# Substitutions in a minibinder against a Bacillaceae phospholipase A2 domain-containing protein

The target was a phospholipase A2 domain-containing protein from Bacillaceae.

Target sequence, possibly a single domain of the protein: MPVWGNWCGPGHGGGVPKDKLDSLCMTHDLCYKVKGYFNCGCDKALVAGITAALPFIKSDEKRAALAVAAYFSIAPCKK

Starting binder sequence: MSKEKKKRLTRELAKIMKKYAENLNTEEVVEELKEIVDDDDLSDEEVEELMQLLGAVFDAYPDNGGIDPEELAELALALV

This is the structural model for those sequences.
């Protein structure tokens, strides 16, 4: 799983999100905590959120965002 | 969800975010989100909408933290 900011990556969770990708990852982490880990809806929402944000993201953040979206597009999930 | 429900829930999310910015207590945020889901009996689709609203609240949150929850909710609603 790709790592970025305070919230993207395993065992993460703390602090204020540093940028747009980090805020999307925070929302996703919270979605898992509310709906259950590996929830397919949470994963779809993350990929959709990244896709919508891509035109506004640049440089290293965009590369990380694409990696996160790619990872969750194929990750096994629970309904 | 209805426009009125979105406005009400966004104000609640803004209060949650402001409190989180003060104490950084993730567990408290999760508990409050679960209470919203249970109290309003949100469907899976409505929970997805709630998470989108929460993301908008995070996006609208200023670096210096000098915003009241009502103002934060208005900014967040403008983003969605």
């Amino acid at each position: 799983m790709p790592v970025w900011g305070n919230w993207c990556g395993p065992g993460h969770g703390g602090g204020v999100p540093k940028d747009k990708l980090d805020s999307l990852c925070m929302t996703h982490d919270l979605c898992y905590k509310v709906k259950g880990y590996f929830n397919c809806g949470c994963d779809k929402a993350l990929v959709a959120g990244i896709t919508a944000a891509l035109p506004f993201i640049k440089s290293d953040e965009k590369r990380a965002a694409l990696a996160v979206a790619a990872y969750f597009s194929i990750a096994p999930c629970k309904k | 969800m209805s426009k009125e429900k979105k406005k009400r829930l966004t104000r609640e999310l803004a209060k949650i975010m402001k409190k989180y910015a003060e104490n950084l207590n993730t567990e408290e945020v999760v508990e409050e989100l679960k209470e919203i889901v249970d109290d309003d009996d949100l469907s899976d689709e409505e929970v997805e909408e709630l998470m989108q609203l929460l993301g908008a609240v995070f996006d609208a949150y200023p670096d210096n933290g000098g915003i009241d929850p009502e103002e934060l909710a208005e900014l967040a609603l403008a983003l969605v």

All structures and outcomes described here were predicted by computation, and none was measured experimentally.

## Design 1: T26K

The substitution T26K was strongly disfavored by the calculation. Thr26, in the binder's second helix, had rested against target Trp7, and with lysine there the binder could not be placed reliably. A long, charged side chain may have been hard to fit where a compact one had met the aromatic ring. The starting sequence remained the working design.

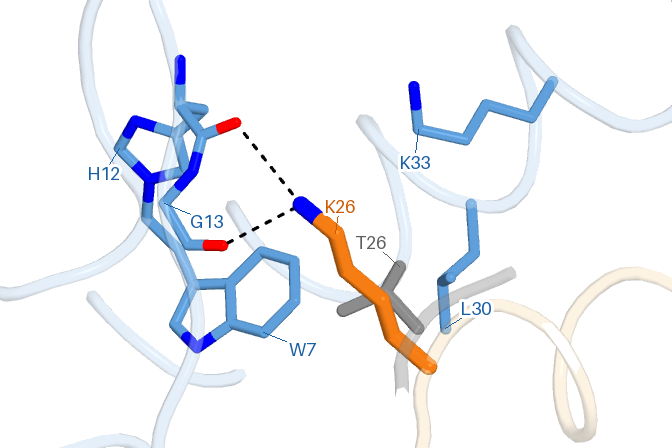
T26K near target Trp7, His12, Gly13, Leu30 and Lys33, with the old side chain in gray, the new one in orange and target residues in blue. Only one of the repeated predictions is pictured each time, with dashes for its possible hydrogen bonds; only those that persist from model to model count as bonds in the text.

## Design 2: L54I

L54I was predicted to be tolerated, leaving the ranking about the same. Leu54, in the binder's third helix, had only grazed target Leu30, and isoleucine grazed target Thr27 instead. Elsewhere, binder Asp59 lost its hydrogen bond to target Ser23. Trading one marginal contact for another apparently mattered little, and the substitution was not kept.

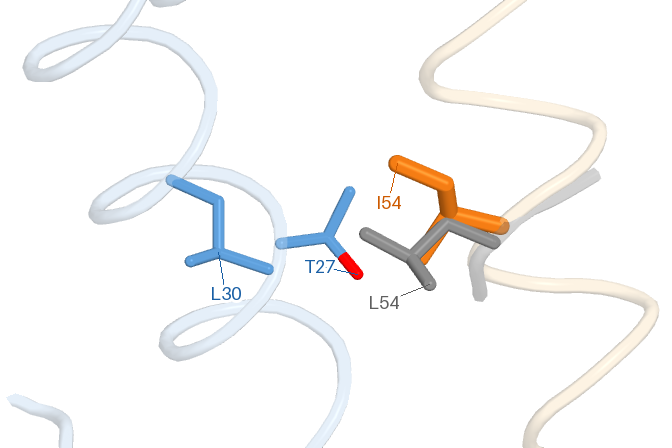
L54I beside target Thr27 and Leu30.

## Design 3: D59Q

With D59Q, the binder ranked better. Asp59, in its third helix, had formed a salt bridge with target Lys20 and a hydrogen bond to target Ser23. Glutamine gave up both and lay against target Leu24, while the backbone of binder Phe58 gained a hydrogen bond to that same serine. Exposed salt bridges often contribute little because water competes for both charges, so a neutral side chain reaching a hydrophobic neighbor may have been the better trade. This became the working design.

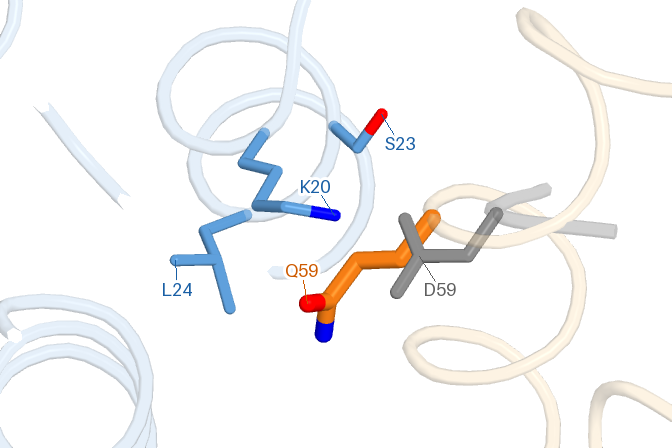
D59Q with target Lys20, Ser23 and Leu24.

## Design 4: L54F

Adding L54F made the design rank far worse. Binder Leu54 had made only glancing contact with target Thr27 and Leu30, yet the phenylalanine variant had no dependable predicted binding mode. Those light contacts did not explain so large an effect, although the ring may have been difficult to accommodate among the binder side chains then around it. Leu54 stayed.

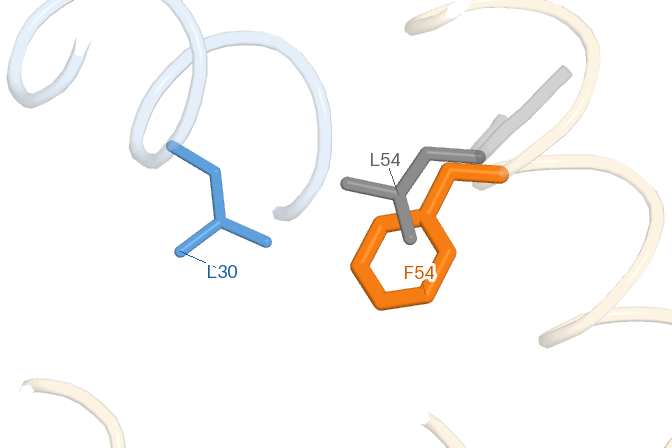
L54F next to target Leu30.

## Design 5: L24V

L24V was predicted to be severely damaging. Leu24, in the loop between the binder's first two helices, had lain against target Gly15, and with valine the position of the binder became uncertain. Glycine leaves its backbone open to close packing, and the shorter, beta-branched valine may have failed to reach it or strained the loop. The working design kept leucine.

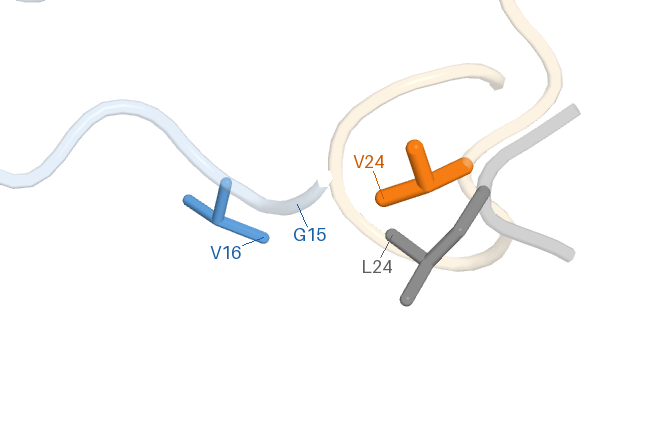
L24V alongside target Gly15 and Val16.

## Design 6: A21G

The calculation heavily disfavored A21G. Ala21, in the binder's first helix, had merely brushed target Val16, but removing its methyl group left no convincing model of the complex. Because glycine tends to destabilize helices, the cost may have come from the binder's own structure more than from that small contact. The substitution was dropped.

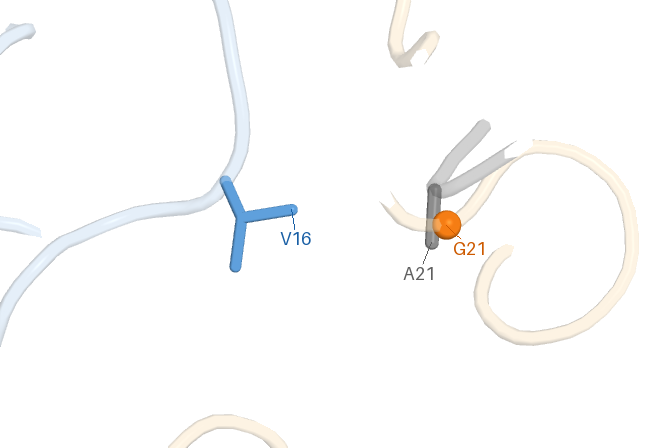
A21G near target Val16.

## Design 7: P62W

P62W ranked worse than the working design. Pro62, in a binder loop, had scarcely reached target Pro17, whereas tryptophan spread across target Pro17, Lys18 and Asp19. Binder Thr26 also met target Lys33, and binder Asp63 formed a salt bridge with target Lys20. However, the hydrogen bond from the backbone of binder Phe58 to target Ser23 disappeared. Losing that bond, or proline's restraint on the loop, may have outweighed the added contacts, and Pro62 was retained.

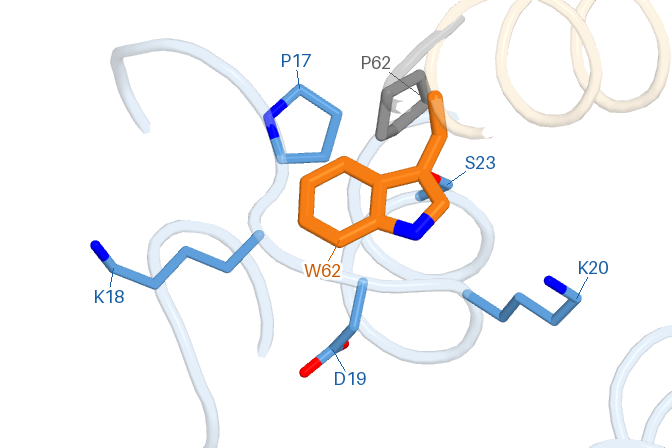
P62W with target Pro17, Lys18, Asp19, Lys20 and Ser23.

## Design 8: Y20F and F58L

Together, Y20F and F58L were predicted to be advantageous. In the binder's first helix, Tyr20 had donated a hydrogen bond to the backbone of target Gly15. Phenylalanine lost that bond, stayed against target Gly15 and Met26, and added target Trp7. In the third helix, binder Phe58 had covered target Ser23, Met26, Thr27 and Leu30. Leucine kept the packing with Met26 and Thr27 and the backbone hydrogen bond to Ser23.

Around them, binder Met17 gained contact with target Met26, and binder Val29 and Leu54 with target Leu30, suggesting that the smaller side chains let the surfaces settle together. This comparison alone could not divide the credit. Both substitutions entered the working design.

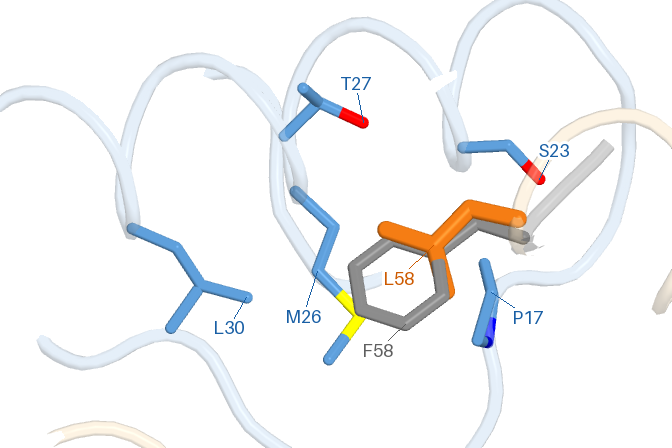
F58L among target Pro17, Ser23, Met26, Thr27 and Leu30.

## Design 9: L58F

The reversal L58F ranked far worse. Phenylalanine touched target Met26 and Leu30 but lacked leucine's contact with target Thr27 and its backbone hydrogen bond to target Ser23. Binder Met17 and Val29 parted from target Met26 and Leu30, respectively, and a salt bridge from binder Glu48 to target Lys35 was lost. This isolated position 58: with binder Phe20 present, leucine was much preferred, perhaps because a rigid ring held neighboring side chains off the target. Leu58 was kept.

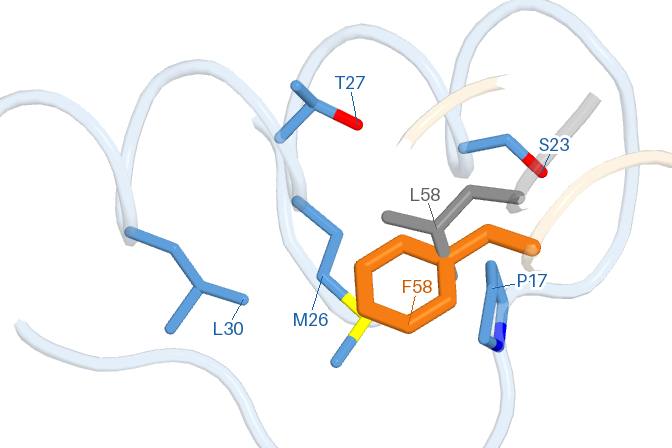
L58F facing target Pro17, Ser23, Met26, Thr27 and Leu30.

## Design 10: Q59I

Q59I was favored by the calculation. In the working design, binder Gln59 had touched target Leu24 and hydrogen-bonded to the backbone of target Lys20. Isoleucine gave up the bond and nestled against target Lys20, Ser23 and Leu24, while binder Pro62 gained contact with target Lys18. The patch appeared to suit a hydrophobic partner, which was plausible because lysine offers a hydrocarbon stretch as well as a charge. Ile59 was carried forward.

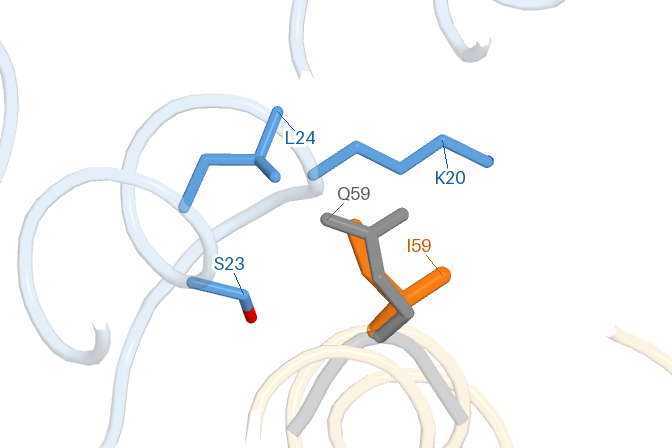
Q59I beside target Lys20, Ser23 and Leu24.

## Design 11: L58M

L58M was predicted to be damaging. Like leucine, methionine lay against target Ser23 and Met26, but the Thr27 contact and the backbone hydrogen bond to Ser23 were gone. Binder Phe20 and Thr26 both left target Trp7, binder Leu54 shifted from target Leu30 to Thr27, and binder Lys34 met target Val34. The unbranched chain seemed to seat the binder differently despite its similar hydrophobicity, and it was not adopted.

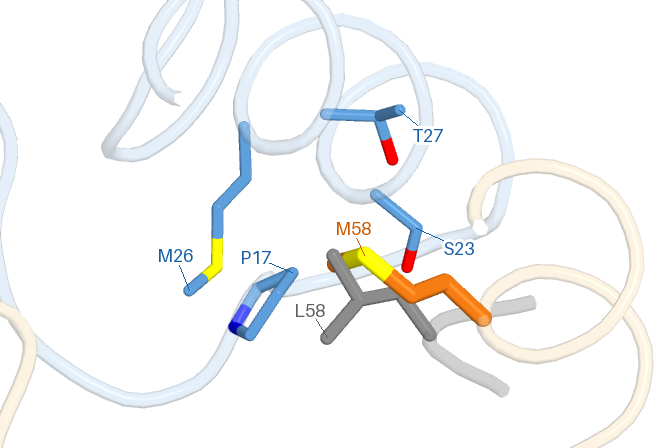
L58M with target Pro17, Ser23, Met26 and Thr27.

## Design 12: F20L

With F20L, the design ranked far worse. Binder Phe20 had spanned target Trp7, Gly15, Val16 and Met26, and the leucine variant could not be positioned with any certainty. A broad aromatic ring was probably needed to bridge these loop and helix residues. The working design was unchanged.

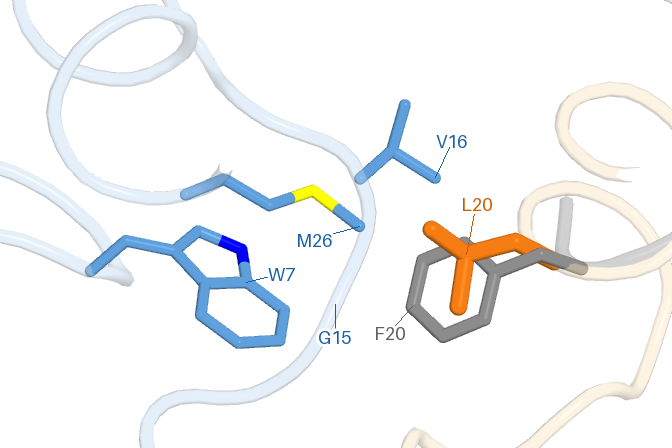
F20L laid onto the earlier design's pose, with target Trp7, Gly15, Val16 and Met26.

## Design 13: M51Y and P62M

The pair M51Y and P62M was strongly disfavored. In the binder's third helix, Met51 had contacted target Cys31, and tyrosine added target Leu30. In the loop, methionine kept proline's contacts with target Lys18 and Asp19 and added Pro17. Binder Lys34 and Glu48 reached target Val34 and Gly41, respectively, and binder Asp44 formed a salt bridge with target Lys35.

Against these gains, binder Phe20 and Thr26 lost target Trp7, and binder Leu54 lost target Leu30. Peripheral contacts may have come at the expense of more valuable packing. Neither substitution could be blamed individually, and neither was kept.

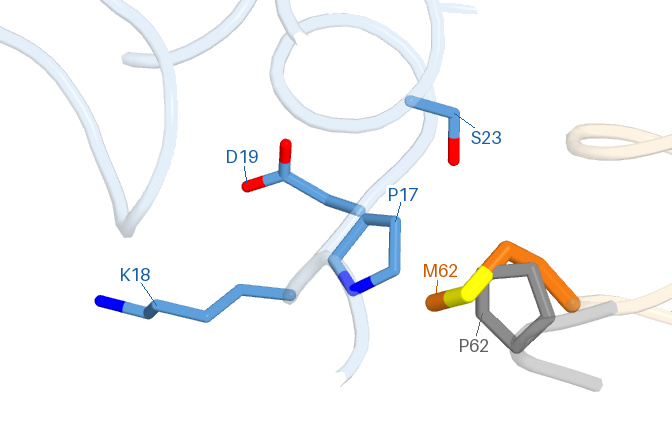
P62M near target Pro17, Lys18, Asp19 and Ser23.

## Design 14: I59L

I59L was essentially neutral in the calculation. Leucine preserved isoleucine's contacts with target Lys20 and Leu24 but not the one with Ser23. Hydrophobic character seemed to count for more here than exact branching. Without a clear gain, the working design retained Ile59.

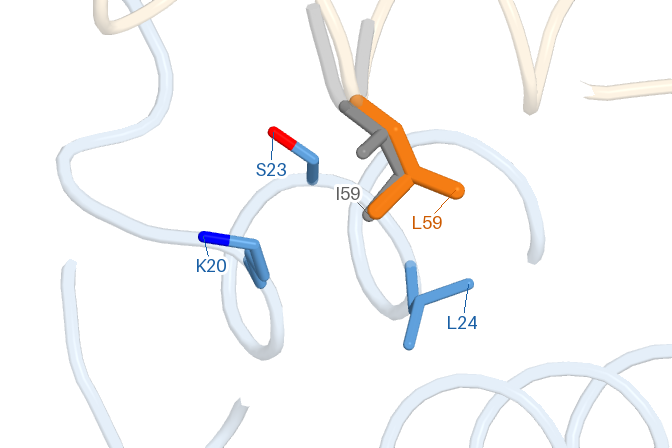
I59L alongside target Lys20, Ser23 and Leu24.

## Design 15: L58W

L58W was predicted to be highly damaging. Tryptophan stayed against target Ser23 and Met26 and reached Pro17, but gave up Thr27 and the backbone hydrogen bond to Ser23. Binder Thr26 and Tyr61 lost target Trp7 and Val16, respectively, and binder Leu54 moved from target Leu30 to Thr27. A new salt bridge between binder Asp44 and target Lys35 did not compensate. As with phenylalanine and methionine, a mismatch in shape was the likely cause, and Leu58 remained.

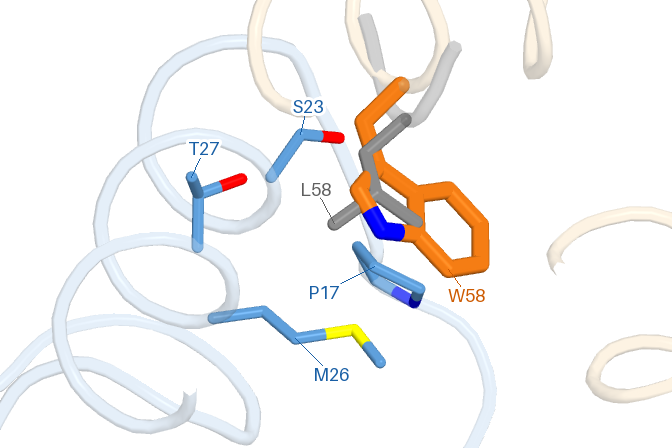
L58W among target Pro17, Ser23, Met26 and Thr27.

## Design 16: L54F

On the current working design, L54F was predicted to be tolerated, with little change in rank. Both side chains lay against target Leu30, while binder Met17 moved from target Met26 to Pro17. The same substitution had ranked far worse in design 4, before binder positions 20, 58 and 59 took their present identities. The smaller Leu58, one helical turn away, may have made room for the ring, though no design isolated that effect. The substitution was not carried forward.

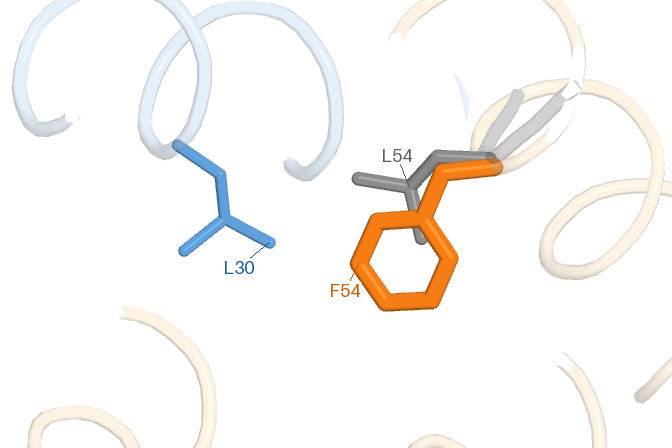
L54F shown with target Leu30.

## Design 17: V47D

V47D ranked worse. Val47, in the binder's third helix, had leaned on target Lys35, but aspartate hardly reached that lysine despite its opposite charge. Binder Lys34 gained contact with target Val34. Valine's nonpolar packing was probably worth more than the possibility of an ion pair, and Val47 stayed.

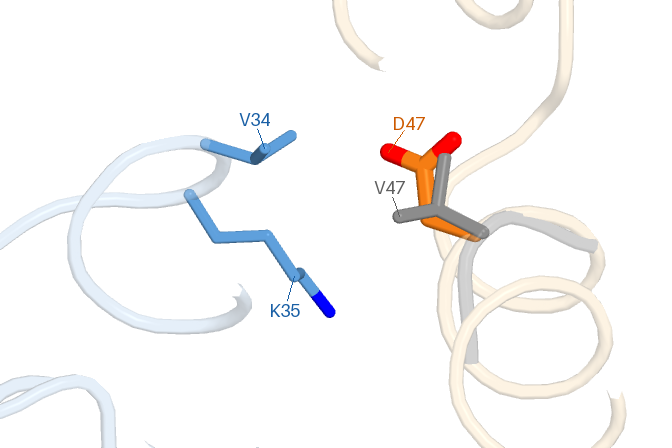
V47D beside target Val34 and Lys35.

## The final design

Design 10 was the best overall. It carried Y20F, F58L and D59I, the last by way of glutamine, and it ranked far better than the start, with a confidently predicted interface.

Final binder sequence: MSKEKKKRLTRELAKIMKKFAENLNTEEVVEELKEIVDDDDLSDEEVEELMQLLGAVLIAYPDNGGIDPEELAELALALV

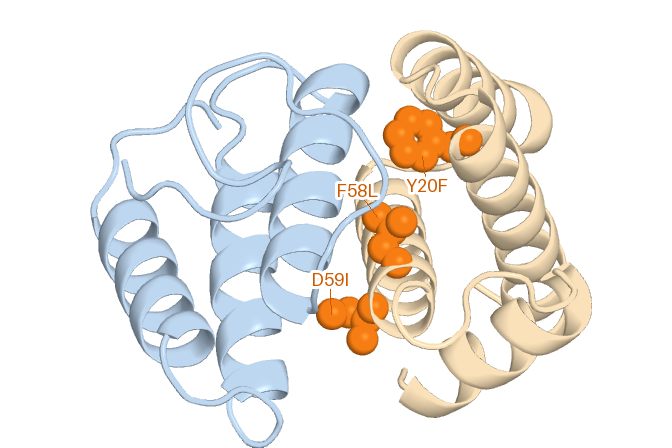
The whole final complex, with the target in pale blue, the binder in pale orange and side chains that differ from the start as orange spheres.

## What the predictions favored against this target

The predictions favored a closely fitted, largely hydrophobic surface along the target helix from Lys20 to Lys35, extending to target Trp7 and the Gly15 loop. At binder position 20, they favored an aromatic ring over leucine. At position 58, they preferred leucine, which met target Met26 and Thr27 while preserving the backbone hydrogen bond to target Ser23. At position 59, isoleucine or leucine against target Lys20 and Leu24 was preferred to a polar or acidic residue.

In supporting roles, the calculation favored keeping binder Ala21 in its helix, Leu24 on target Gly15, Thr26 on target Trp7, Val47 on target Lys35 and Pro62 in its loop. Binder position 54 accepted other hydrophobic residues, though phenylalanine only in the later background.

The predictions argued against aromatics or methionine at binder position 58, lysine at 26, aspartate at 47, and smaller replacements for Ala21 or Leu24. Extra contacts and salt bridges were no guarantee of better predicted binding, especially when they came with the loss of packing on target Trp7 and Leu30 or of the backbone hydrogen bond to target Ser23.